Side-chain changes in a minibinder against a bacterial YCII-related domain-containing protein

The site on this bacterial YCII-related domain-containing protein posed a mixed chemical problem. A binder had to cover methionine and tryptophan side chains on a helix, fit against neighbouring loops rich in glycine and proline, and accommodate the charged residues around them. All structures and outcomes described here were predicted by a model, and none came from an experiment.

Target sequence: MPKYIYIYHGGSKPETEAEQQRVMAAWGAWMEDLGPKLADGGAPVGQSKTVTKDGVSDDGGANPISGYSMVEATDHDEAAKMAAGCPILDDGGTVEIAEILPM

Starting binder sequence: SLRKMLEKFIRQLRKLLKDYDISPRNRRKAKRTIRAAKRQLKEMEEAGEENSAVDDRAWLIAQAALLAVVGIARAIREAKKAKKAANQ

The 88-residue starting design met the target mainly through its third helix. There, binder Trp59 lay against target Lys13, Pro14, Gln20, Val23 and Met24, while binder Asp56 and Arg77 formed salt bridges with target Lys13 and Glu32, respectively. Each variant made one change to the best design so far, called the incumbent, and was compared with it.

Changing lysine 4 to arginine, in the binder's first helix, left predicted binding essentially unchanged. The lysine had no stable partner on the target, whereas the arginine formed a salt bridge with target Glu17. An exposed ion pair may gain little over contact with water, and the starting design remained the incumbent.

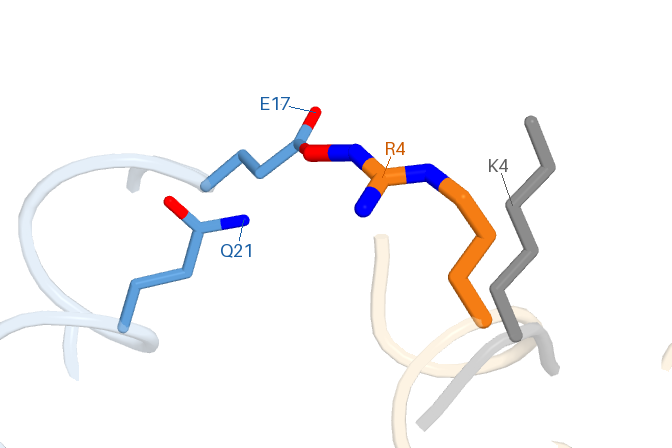
Binder lysine 4 (gray) to arginine (orange), with target Glu17 and Gln21 in blue. Each close-up shows one of several predicted models, with close polar atoms joined by dashes; the discussion ignores those that don't recur across predictions.

Changing glutamine 63 to methionine, in the third helix, improved predicted binding. The glutamine had rested against target Met24 and Pro44, and the methionine met Met24 and Trp27. A flexible nonpolar chain probably suited these hydrophobic neighbours better than an amide did. Elsewhere, binder Phe9 gained contact with target Met24, and binder Glu78 with target Pro36. This variant became the incumbent.

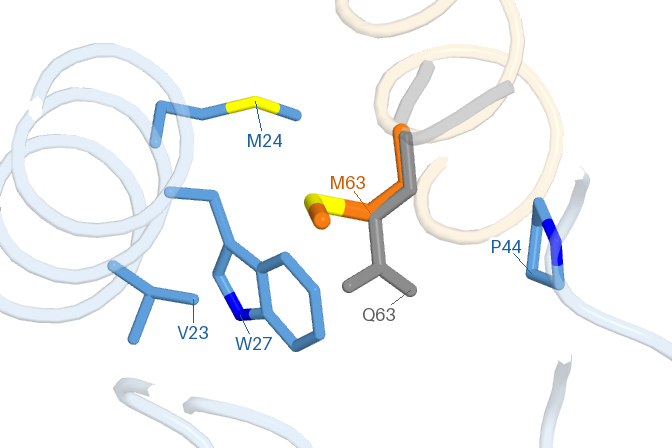
Binder glutamine 63 to methionine, with target Val23, Met24, Trp27 and Pro44.

With phenylalanine 9 changed to isoleucine in the first helix, predicted binding was reduced. The ring had leaned on target Met24, which the shorter, branched isoleucine hardly reached, suggesting that reach mattered here. Binder Glu78 also lost contact with target Pro36. Phe9 was kept.

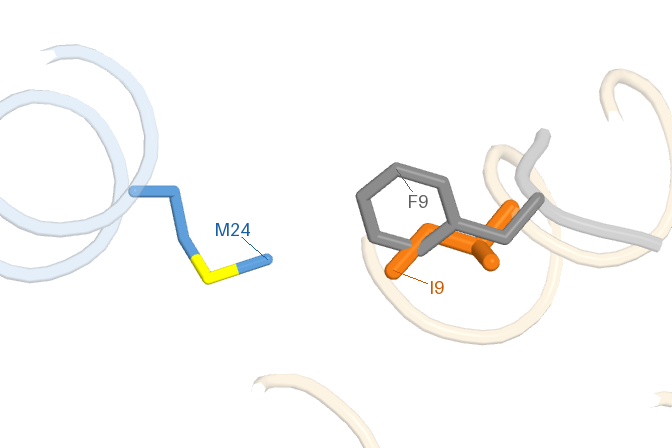
Binder phenylalanine 9 to isoleucine, with target Met24.

Arginine 74 to lysine, in the third helix, made no appreciable difference to predicted binding. Both side chains touched target Gly35 and hydrogen-bonded to the backbone of Leu38, so lysine seemed able to do the same job. It added packing against target Pro36 and Leu38, while binder Glu78 lost its Pro36 contact. The change was not adopted.

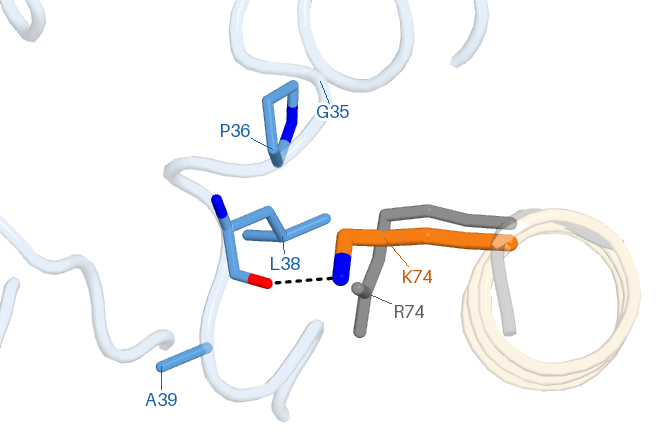
Binder arginine 74 to lysine, with target Gly35, Pro36, Leu38 and Ala39.

When alanine 62 was changed to isoleucine in the third helix, predicted binding stayed about the same. Either residue only grazed target Met24, so the added bulk bought no firmer contact. Binder Leu2, Met5 and Met63 lost contacts with target Gln20, Gln21 and Met24, respectively, without evident cost. Ala62 stayed.

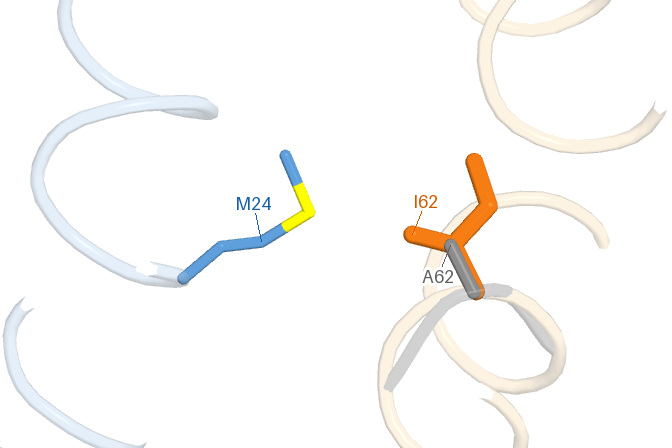
Binder alanine 62 to isoleucine, with target Met24.

Further along that helix, glutamate 78 to threonine left predicted binding effectively unchanged. The glutamate had touched target Pro36, and the threonine made no lasting contact, which suggested that this interaction contributed little. The incumbent stood.

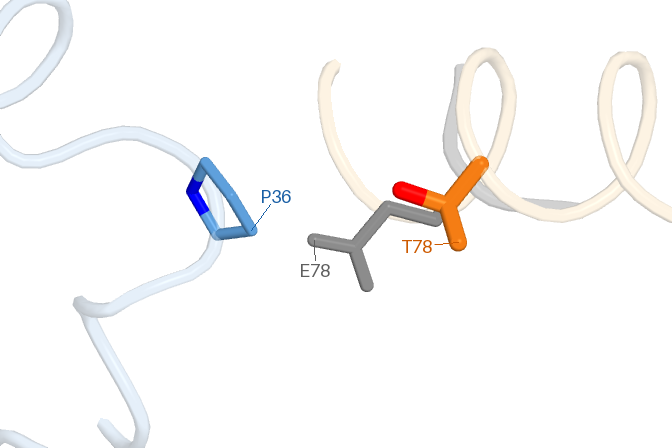
Binder glutamate 78 to threonine, with target Pro36.

Changing alanine 62 to phenylalanine greatly reduced predicted binding. The alanine had just brushed target Met24, but the variant could not be placed reliably on the target, so there were no new contacts to interpret. Since isoleucine had been tolerated, the larger, rigid ring may have exceeded the available room. The change was dropped.

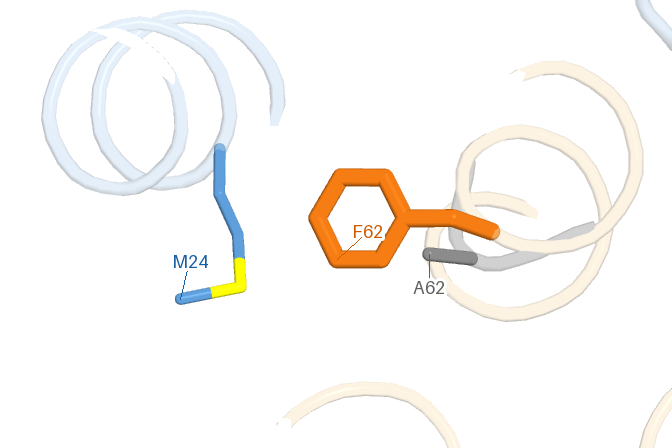
Binder alanine 62 to phenylalanine, with target Met24.

Changing leucine 67 to methionine, in the third helix, greatly improved predicted binding. The leucine had contacted target Met31 and Ala43, and the methionine kept both while adding Gly41 and Gly42. Glycines leave their backbone accessible, and an unbranched side chain could plausibly settle closer to it. Binder Lys29 also gained a hydrogen bond to the backbone of target Gly42, and binder Arg74 came against target Pro36. Met67 was carried forward alongside Met63.

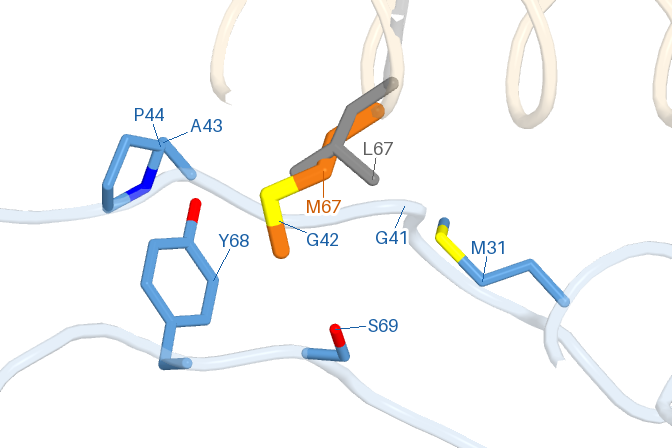
Binder leucine 67 to methionine, with target Met31, Gly41, Gly42, Ala43 and nearby residues.

In the second helix, lysine 29 to valine reduced predicted binding. The lysine had made a salt bridge with target Asp40 and a hydrogen bond to the Gly42 backbone, whereas the short, nonpolar valine found no consistent partner. That loss apparently outweighed new contacts from binder Leu60 to target Pro44 and binder Met67 to target Trp27. Lys29 was retained.

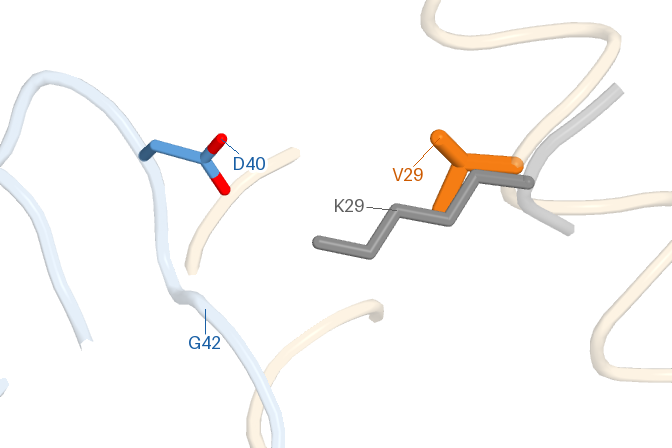
Binder lysine 29 to valine, with target Asp40 and Gly42.

After leucine 60 was changed to tyrosine in the third helix, predicted binding was much as before. The leucine had only skimmed target Pro44 and Val45, while the tyrosine lay against Lys13 and Pro44. The contacts did not explain why fuller packing brought no benefit, and Leu60 stayed.

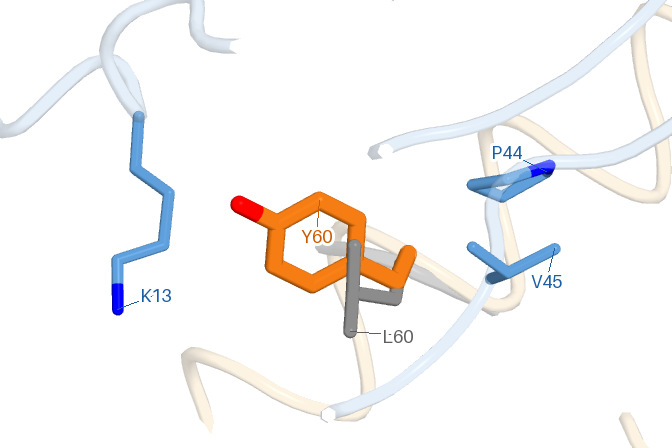
Binder leucine 60 to tyrosine, with target Lys13, Pro44 and Val45.

Leucine 66 to glutamate, also in the third helix, sharply reduced predicted binding. The leucine had covered target Met24, Trp27 and Gly28, of which the glutamate kept only Met24. Taking a carboxylate out of water and placing it against this nonpolar patch was probably costly. Binder Met5 gained contact with target Met24, and binder Arg74 lost contact with target Pro36. The variant was set aside.

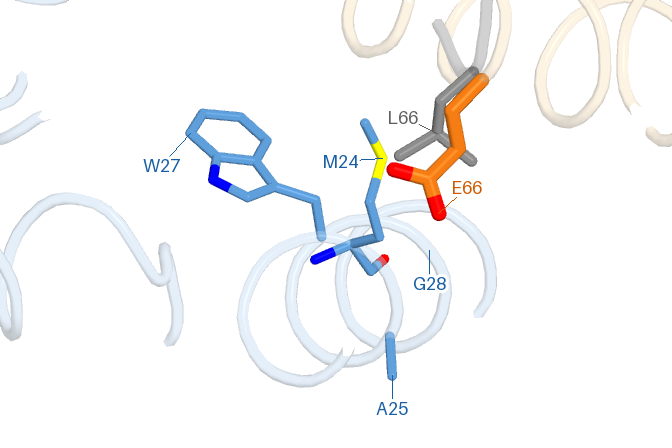
Binder leucine 66 to glutamate, with target Met24, Ala25, Trp27 and Gly28.

Phenylalanine 9 to isoleucine, tried now with Met67 in place, greatly reduced predicted binding. Again the ring's contact with target Met24 dwindled to a faint touch, and this time binder Lys29 also lost its hydrogen bond to target Gly42. The change may therefore have disturbed how the binder sat on the target more widely. Phe9 remained.

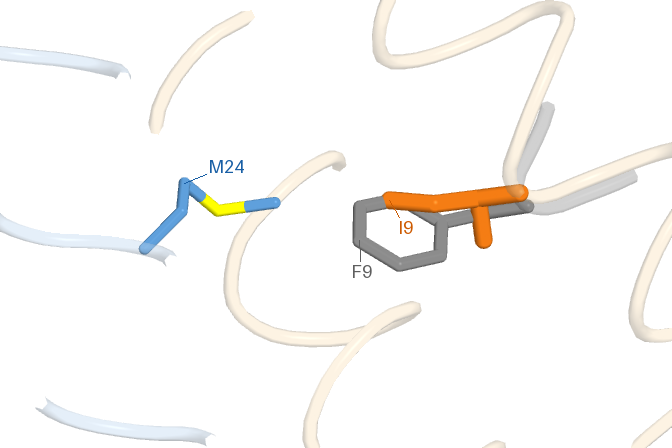
Binder phenylalanine 9 to isoleucine, with target Met24.

With aspartate 56 changed to phenylalanine in the third helix, predicted binding was strongly reduced. Both residues lay against target Lys13, but only the aspartate could form a salt bridge with it. Packing alone seemed a poor substitute for pairing that positive charge, and Asp56 was kept.

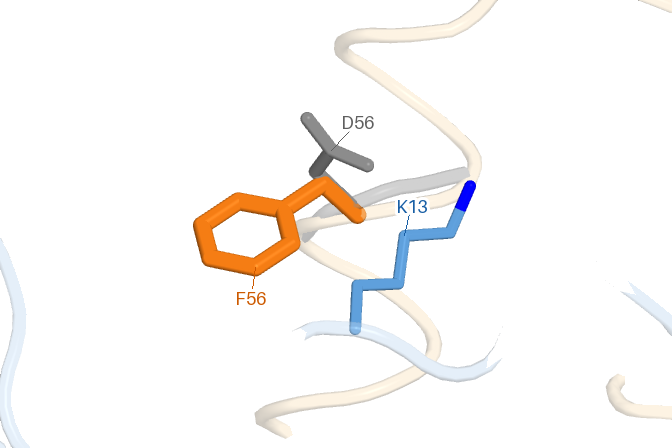
Binder aspartate 56 to phenylalanine, with target Lys13.

Arginine 74 to isoleucine improved predicted binding. The arginine had contacted target Gly35 and Pro36 and hydrogen-bonded to the Leu38 backbone, whereas the isoleucine sat against Glu32 and Gly35. Binder Val70 gained contact with target Glu32, although binder Leu66 lost target Trp27 and Gly28. Since lysine had made no difference, a compact nonpolar residue perhaps fitted the end of the target helix better than either long cation. This variant became the incumbent.

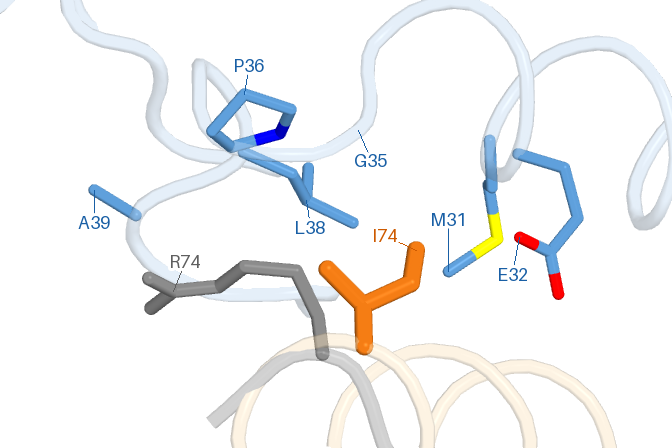
Binder arginine 74 to isoleucine, with target Met31, Glu32, Gly35, Pro36, Leu38 and Ala39.

Changing methionine 63 to leucine left predicted binding about level. Both residues contacted target Met24, Trp27 and Pro44, and binder Met67 additionally reached target Trp27. Taken with the earlier gain over glutamine, this suggested that the position called for hydrophobic bulk more than for methionine itself. Met63 stayed.

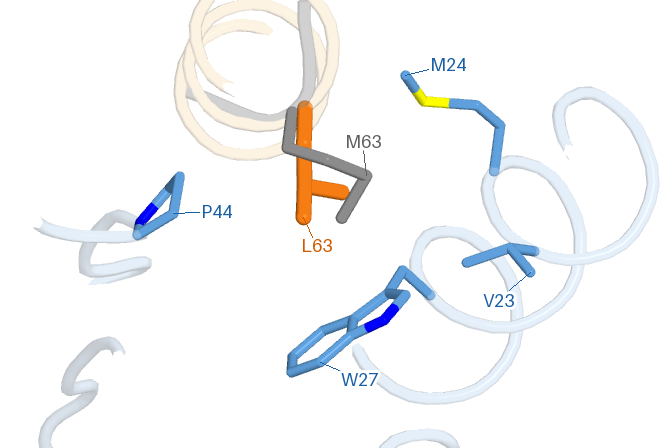
Binder methionine 63 to leucine, with target Val23, Met24, Trp27 and Pro44.

When lysine 29 was changed to arginine, predicted binding was essentially unchanged. The salt bridge with target Asp40 persisted, while a hydrogen bond to target Tyr68 replaced the one to the Gly42 backbone. Together with the valine result, this pointed to a need for a long, positively charged side chain. The incumbent kept its lysine.

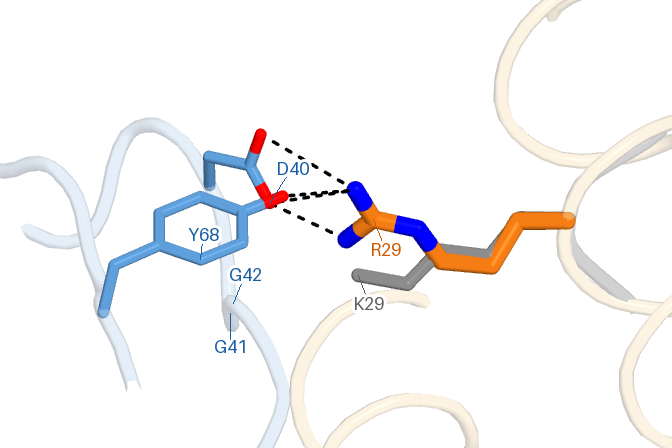
Binder lysine 29 to arginine, with target Asp40, Gly41, Gly42 and Tyr68.

The best design overall carried three changes: glutamine 63 to methionine, leucine 67 to methionine and arginine 74 to isoleucine. Its predicted binding was greatly improved over the start, and its interface was modelled with confidence.

Final binder sequence: SLRKMLEKFIRQLRKLLKDYDISPRNRRKAKRTIRAAKRQLKEMEEAGEENSAVDDRAWLIAMAALMAVVGIAIAIREAKKAKKAANQ

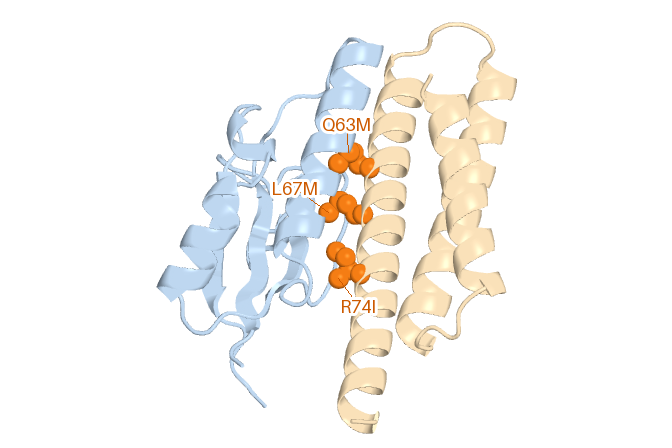
The final complex, with the target in pale blue, the binder in pale orange and the side chains that differ from the start as orange spheres.

Taken together, the predictions favored a hydrophobic face along the binder's third helix. That meant methionine or leucine at 63 against target Met24, Trp27 and Pro44, leucine at 66 beside target Met24, methionine at 67 reaching target Met31 and the glycine loop, and isoleucine at 74 against target Glu32 and Gly35. Binder Phe9 added an aromatic contact with target Met24 from the first helix. Binder Trp59 kept its broad contacts in the final design but was never varied.

Around that face, the predictions favored two charge pairs: binder Asp56 with target Lys13, and lysine or arginine at binder position 29 with target Asp40. The salt bridge from binder Arg77 to target Glu32 went untested, and the changes at binder positions 4, 60 and 78 made little difference. The binder changes to avoid, on these predictions, were nonpolar replacements at 29 or 56, a negative charge at 66, a shorter branched side chain at 9, and a bulky ring at 62.